Researcher: The target is a SWIM-type domain-containing protein from a Thermoprotei archaeon.

Target sequence: MTNIISLSKRKRLRKAARMLIKDKIPFEVLSEIGISNDELWLLFDAIDYLKEKFPNKSASWYERSVYRFITKSVRKVGKNKWIVRGLRELDDYYDSYTVIFNEHKKKYYCDCFYTLYGQVRQRRVCSHIGSVIIYNQYEKQLKVIKE

Starting binder: MKIYDLLKELSKKYKPLAVGQYSKNKKTKKYRVVFKVSEDRYLVVRFYKNGGDYLYSIFNIKNEKKLKLLLKMFEDSGYKIVVVDSEELLKIVK

In silico complex, binder last:
Amino acid sequence: MTNIISLSKRKRLRKAARMLIKDKIPFEVLSEIGISNDELWLLFDAIDYLKEKFPNKSASWYERSVYRFITKSVRKVGKNKWIVRGLRELDDYYDSYTVIFNEHKKKYYCDCFYTLYGQVRQRRVCSHIGSVIIYNQYEKQLKVIKE
Amino acid sequence: MKIYDLLKELSKKYKPLAVGQYSKNKKTKKYRVVFKVSEDRYLVVRFYKNGGDYLYSIFNIKNEKKLKLLLKMFEDSGYKIVVVDSEELLKIVK
Repeated sequence: MTNIISLSKRKRLRKAARMLIKDKIPFEVLSEIGISNDELWLLFDAIDYLKEKFPNKSASWYERSVYRFITKSVRKVGKNKWIVRGLRELDDYYDSYTVIFNEHKKKYYCDCFYTLYGQVRQRRVCSHIGSVIIYNQYEKQLKVIKE
Repeated sequence: MKIYDLLKELSKKYKPLAVGQYSKNKKTKKYRVVFKVSEDRYLVVRFYKNGGDYLYSIFNIKNEKKLKLLLKMFEDSGYKIVVVDSEELLKIVK
């Protein structure tokens, strides 16, 4: 089942994610991302949104969130439910993760395992959630433009 | 064509309505510009001012309701929205 992205392609996409969070256009790999020039700007706006909502996250956290998006790892499976593919290069243990949005609490939850301390994962917003937020903002803008 | 010249030409054809300027990092000059094309059509331009020749994005928004949604999304993304005319637009982006 696993389609393994080559080491060379993974390195280029990681560099692209680092460029994107710094507002740099990764011209050399746009075709590999599968995003047109116009769609690239939807991604920039989605990244800006993520930074506005989570301004205290590390550059690595933003990079991982973007990398999950540009590798097509996020799939919507319900109104408030997404599946995020596990990526070994990001130290994921499972093949997939479920992210849900609770409309009453206005919060995202991911089914990442508890650490030994239990409470730590419940308080953290993981990059699986970060990638779903990018996905949602990107898709919301696309709908406004196309529809 | 340079982004300033594009905006100047668009200002001759269409009425500018608003400029969004990214407010979180003054080194990065990121802009969102809105023109009114017709009664139910708006043109939105996204661009950077810094960092060499640029890609920019131009797209249409169908109506005022959708435009207001988009402008709210820009504000949620850290842009400060200012209502402008042609002279004000060109001064801001110059």

Modeller: Every structure and outcome here comes from computation, and no affinity is measured.

Researcher: How does the binder with R46L and G78H compare with the starting sequence?

Modeller: It is predicted to bind far more weakly. Binder Arg46 lies against target Trp41, pairs with Asp45 and hydrogen-bonds to Gln141, while binder Gly78 only grazes target Glu52. The candidate has no reliable pose, so neither mutation can be singled out.

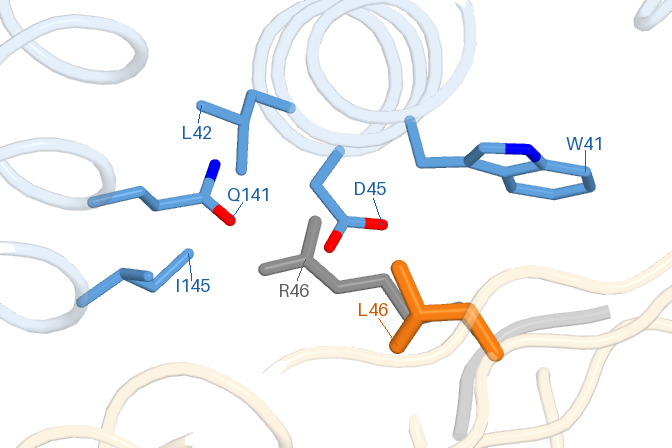
R46L, laid onto the earlier pose near target Trp41, Asp45 and Gln141, with the old side chain gray, the new one orange and target residues blue. Only one of the repeated predictions is pictured each time, with dashes for its possible hydrogen bonds; the discussion ignores those that don't recur across predictions.

Researcher: Does S57A damage binding?

Modeller: No, predicted binding improves, and this becomes the parent sequence. In a binder loop, Ser57 rests on target Trp41, and alanine touches Asp38 as well. Binder Phe59 also gains target Trp41 and Leu42. Dropping the hydroxyl probably lets these surfaces fit more snugly.

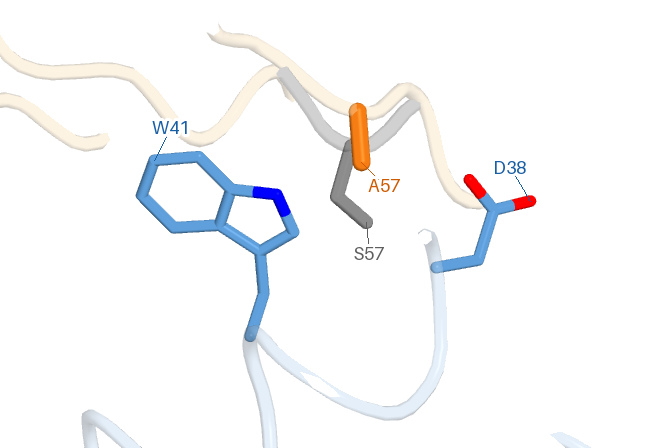
S57A beside target Asp38 and Trp41.

Researcher: Is L70F with M73E expected to keep, gain or lose binding?

Modeller: It is likely to lose a great deal. On the binder's second helix, Leu70 meets target Gln141, and Met73 meets Lys140 and Gln141. Added bulk or charge might disturb that packing, but there is no dependable pose to judge from.

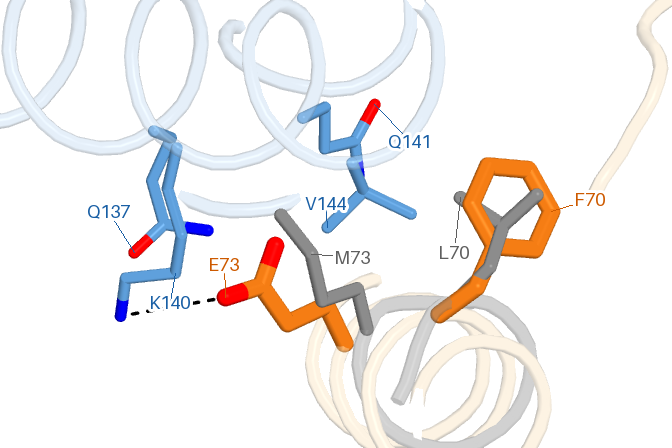
L70F and M73E near target Lys140, Gln141 and Val144.

Researcher: Describe how the N50D candidate binds.

Modeller: Much as the parent sequence does, in the model, and it is not adopted. Binder Asn50 only brushes target Asp23, and aspartate makes no lasting contact, so this loop position seems peripheral.

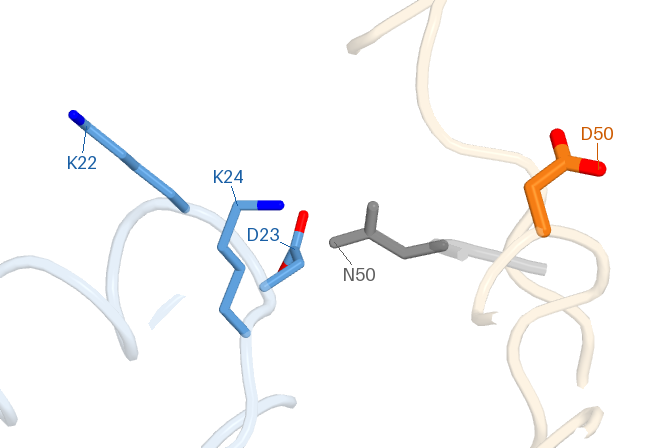
N50D near target Asp23 and Lys24.

Researcher: Assess whether L70K harms binding.

Modeller: It does; predicted binding suffers badly. Where leucine lies against target Gln141, lysine hydrogen-bonds to it and forms a salt bridge with Asp45. But binder Arg46 loses its own bridge to that aspartate, and binder Tyr22 comes off target Asp48. The new charge may displace existing interactions.

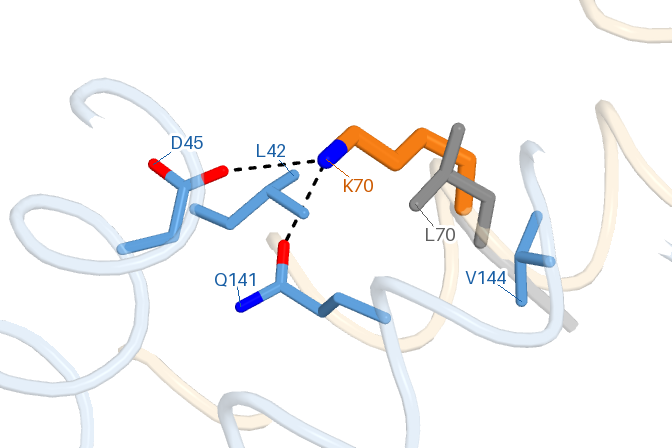
L70K with target Asp45 and Gln141.

Researcher: What is expected of R46F with N50K?

Modeller: It should keep about the same binding, so the parent sequence stays. Binder Phe46 gives up arginine's links to target Asp45 and Gln141 but lies against Trp41 and Leu42. Binder Lys50 hardly reaches the target. Nonpolar contact at position 46 can apparently stand in for the polar links.

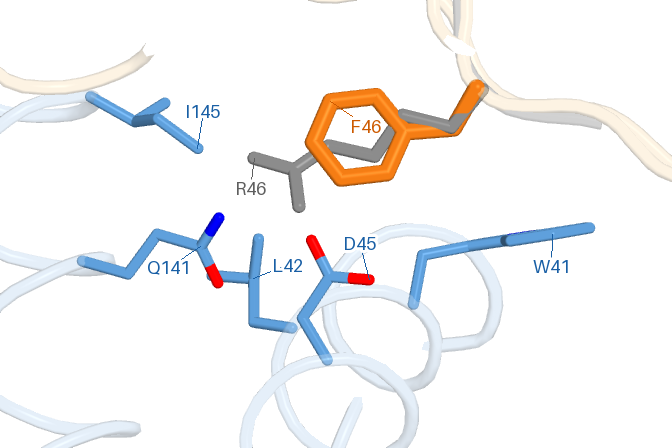
R46F among target Trp41, Leu42, Asp45 and Gln141.

Researcher: How does F74L compare with the parent sequence?

Modeller: Its modelled binding is far weaker. Either side chain only skims target Asp45, though binder Ser77 loses its hydrogen bond to that residue's backbone. The contacts explain little of so large a drop; perhaps the ring helps position the binder's second helix.

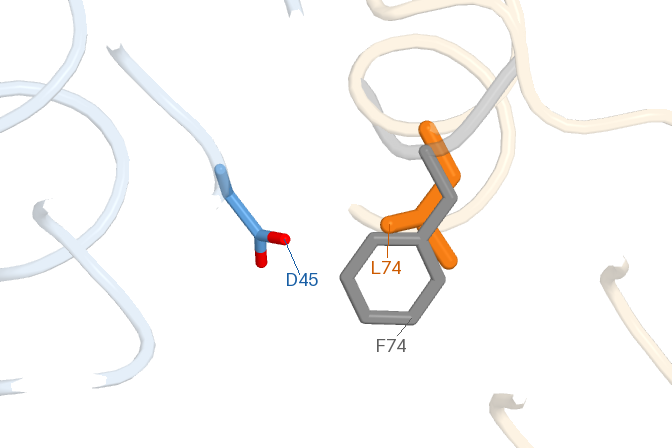
F74L beside target Asp45.

Researcher: Do A57G and K62P hurt binding?

Modeller: No, predicted binding is stable, and the parent sequence is unchanged. Glycine loosens binder Ala57's contact with target Asp38 and Trp41, while position 62 barely meets the target's tail with either residue. New contacts, from binder Leu55 to target Phe27 and binder Tyr79 to target Asp48, may compensate.

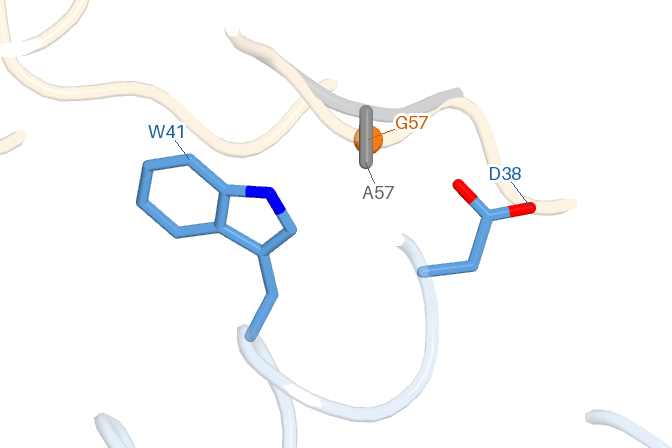
A57G beside target Asp38 and Trp41.

Researcher: Would K24S with Y48V keep, gain or lose binding?

Modeller: A large loss is predicted. Binder Tyr48, on the third strand, lies against target Asp23, Trp41 and Phe44 and hydrogen-bonds to the Asp23 backbone. Valine scarcely reaches Trp41. Binder position 24 makes only glancing contact before and after, so the missing ring is the likelier cause, though it is not tested alone.

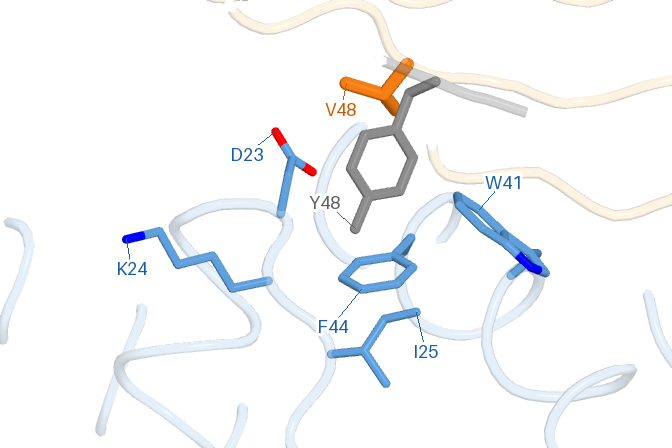
Y48V with target Asp23, Trp41 and Phe44.

Researcher: Describe how L55W affects binding.

Modeller: The candidate is predicted to bind more weakly. Binder Leu55 touches target Ile25; tryptophan adds Phe27, Asn37, Leu40 and Phe44, and hydrogen-bonds to the Asn37 backbone. Yet binder Tyr22 leaves target Asp48, and binder Arg46 loses its bridge to target Asp45. The large ring may fit locally at the expense of the wider interface.

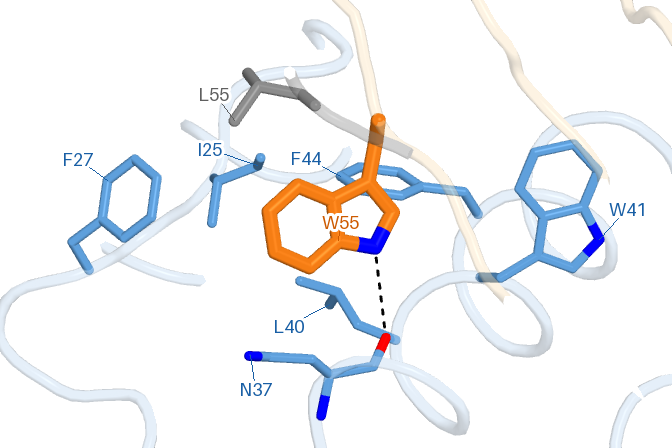
L55W among target Ile25, Phe27, Asn37, Leu40 and Phe44.

Researcher: Assess whether A57V with F59R damages binding.

Modeller: It does, severely, by prediction. Binder Val57 keeps alanine's contacts with target Asp38 and Trp41. Arginine at 59 gains a salt bridge to Asp38 but loses phenylalanine's contact with Trp41 and Leu42. A charge may suit this largely nonpolar patch poorly, or valine may crowd it.

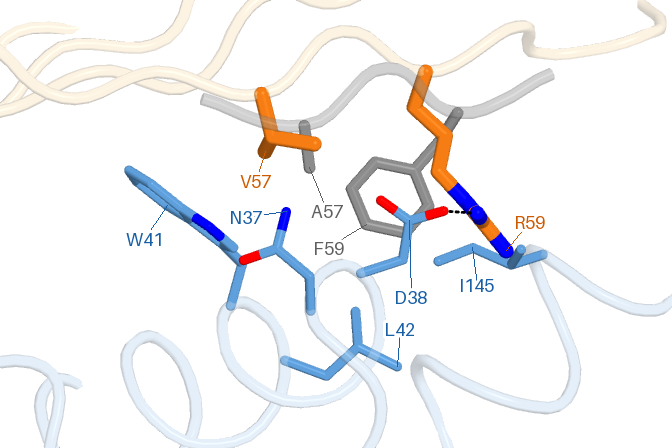
A57V and F59R with target Asp38, Trp41, Leu42 and Ile145.

Researcher: What is the expectation for N50S with Y56D?

Modeller: It is likely to lose much of its binding. Binder Asn50 and Tyr56 only graze target Asp23 and Trp41 respectively, and no trustworthy pose emerges, so contacts offer no explanation. Other candidates tolerate changes at 50, which casts suspicion on Y56D.

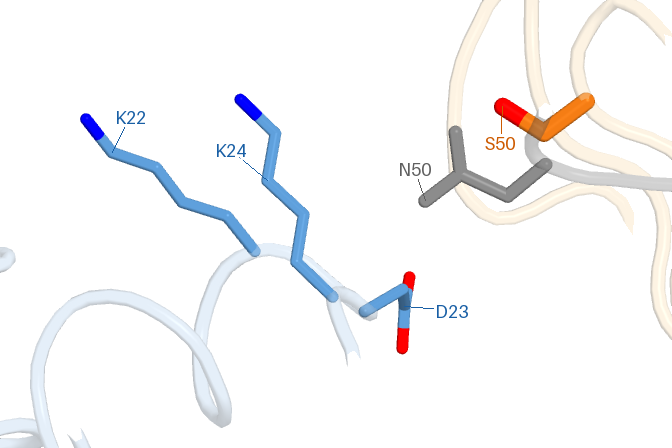
N50S, laid onto the earlier pose near target Asp23 and Lys24.

Researcher: How does the K66F candidate bind?

Modeller: Far more weakly than the parent sequence, in the model. Binder Lys66 touches the target's terminal Glu147 and hydrogen-bonds to its backbone. Phenylalanine lies against Val144 and Glu147 without that bond. The pose shifts, and binder Tyr22 and Arg46 part from target Asp48 and Asp45 respectively. This acidic chain end probably suits a flexible, positive side chain better.

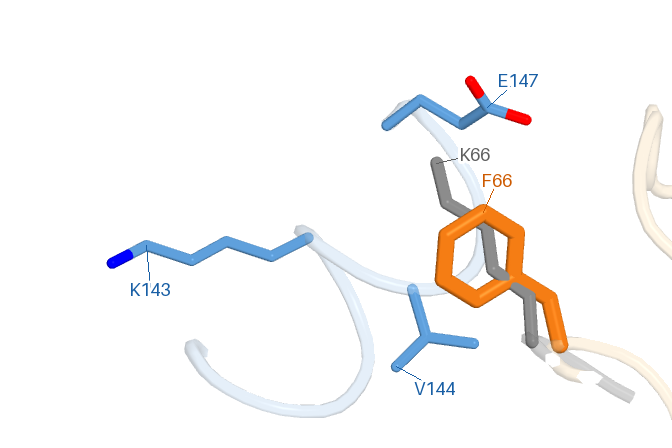
K66F near target Val144 and Glu147.

Researcher: Do T28A and R46P impair binding?

Modeller: No, computed binding improves, and both mutations enter the parent sequence. Binder Pro46 stays against target Trp41 without arginine's links to Asp45 and Gln141, and Ala28 loses threonine's faint contact with target Asp23. Elsewhere, binder Lys24 settles on target Glu52 and binder Leu55 on target Phe27, while binder Lys62 replaces Lys66 in bonding to the target's Glu147 backbone. The binder may seat better, but neither mutation can take sole credit.

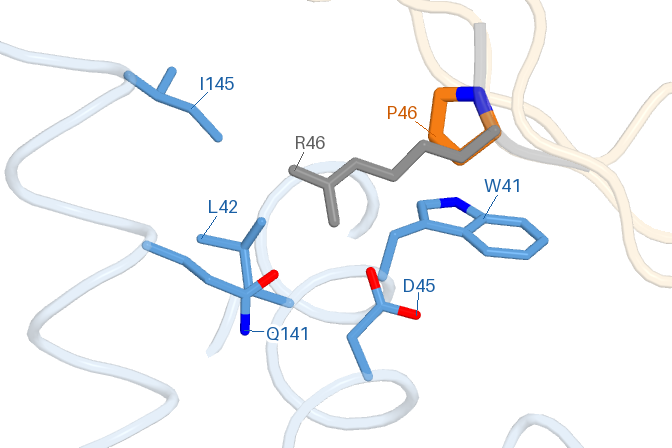
R46P with target Trp41, Asp45 and Gln141.

Researcher: On this parent sequence, is L70K expected to keep, gain or lose binding?

Modeller: It is likely to lose binding. Binder Leu70 now just brushes target Val144. Lysine presses against it and hydrogen-bonds to Gln141, but binder Ile61 comes away from target Ile145. Lysine fares worse with or without Arg46, so competition for target Asp45 seems not to be the whole explanation.

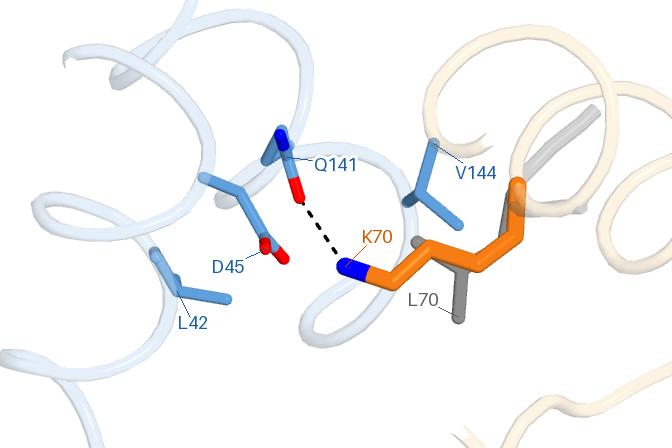
L70K near target Gln141 and Val144.

Researcher: Describe how the candidate with N60P and M73L binds.

Modeller: More weakly, by prediction. Binder Leu73 keeps methionine's contacts with target Lys140 and Gln141 but misses Val144, and binder Lys62 and Lys66 lose packing at the target's tail. Position 60 hardly touches target Ile145 either way, though proline could distort the binder's fourth strand. Either mutation may be responsible.

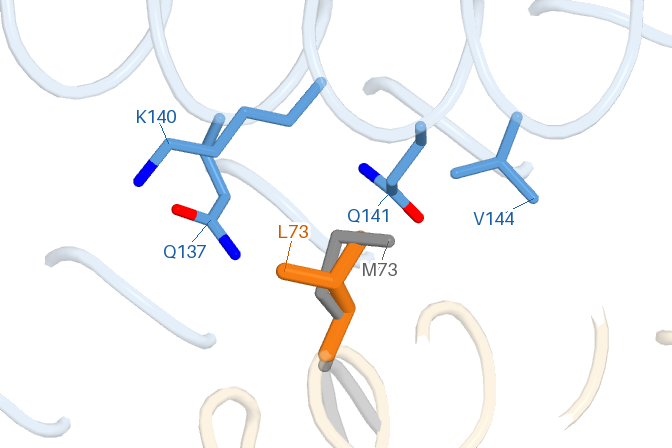
M73L with target Lys140, Gln141 and Val144.

Researcher: Does F59L damage binding?

Modeller: No, predicted binding holds, and the parent sequence stays. Leucine keeps phenylalanine's contact with target Asp38 but loses Leu42 and Ile145, while binder Lys66 regains its hydrogen bond to the target's Glu147 backbone. The ring seems dispensable here.

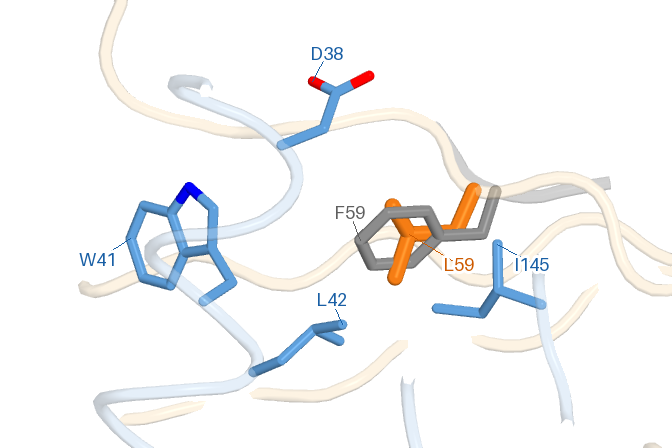
F59L with target Asp38, Leu42 and Ile145.

Researcher: Which design is best overall?

Modeller: The one carrying T28A, R46P and S57A, which has a confidently modelled interface and is predicted to bind far better than the starting binder.

Final sequence: MKIYDLLKELSKKYKPLAVGQYSKNKKAKKYRVVFKVSEDRYLVVPFYKNGGDYLYAIFNIKNEKKLKLLLKMFEDSGYKIVVVDSEELLKIVK

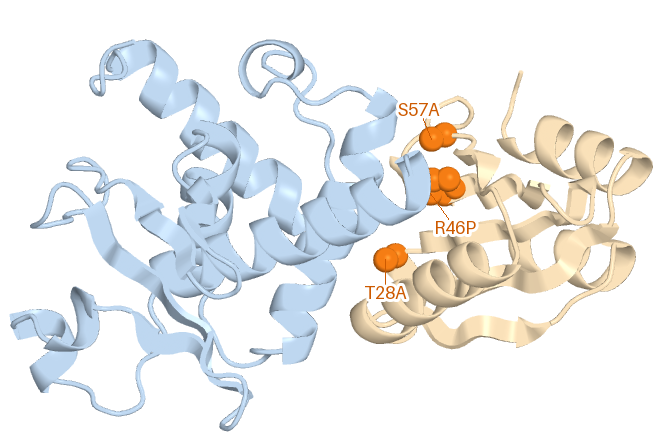
The final complex, with the target pale blue, the binder pale orange and the changed side chains as orange spheres.

Researcher: What does this target want from a binder?

Modeller: The predictions favor close, mostly nonpolar packing around target Trp41 and its neighbours. On the binder, that means tyrosine at 48, a small residue at 57, leucine at 55 and phenylalanine or leucine at 59. Position 46 does not need arginine, and the best design has proline there, alongside Ala28.

The target's acidic residues meet positive side chains: binder Lys24 at Glu52, Lys30 at Asp23 and Asp48, Arg32 at Asp45, and Lys62 and Lys66 at Glu147. Binder Ile61 and Met73 cover the target's last helix, and binder Tyr22 and Ser77 flank target Asp48.

The predictions argue against lysine at binder position 70, tryptophan at 55, phenylalanine at 66 and leucine at 74. Less certainly, since they come in pairs, they disfavor Y48V, Y56D and F59R. An added local contact tends not to help when packing elsewhere is lost.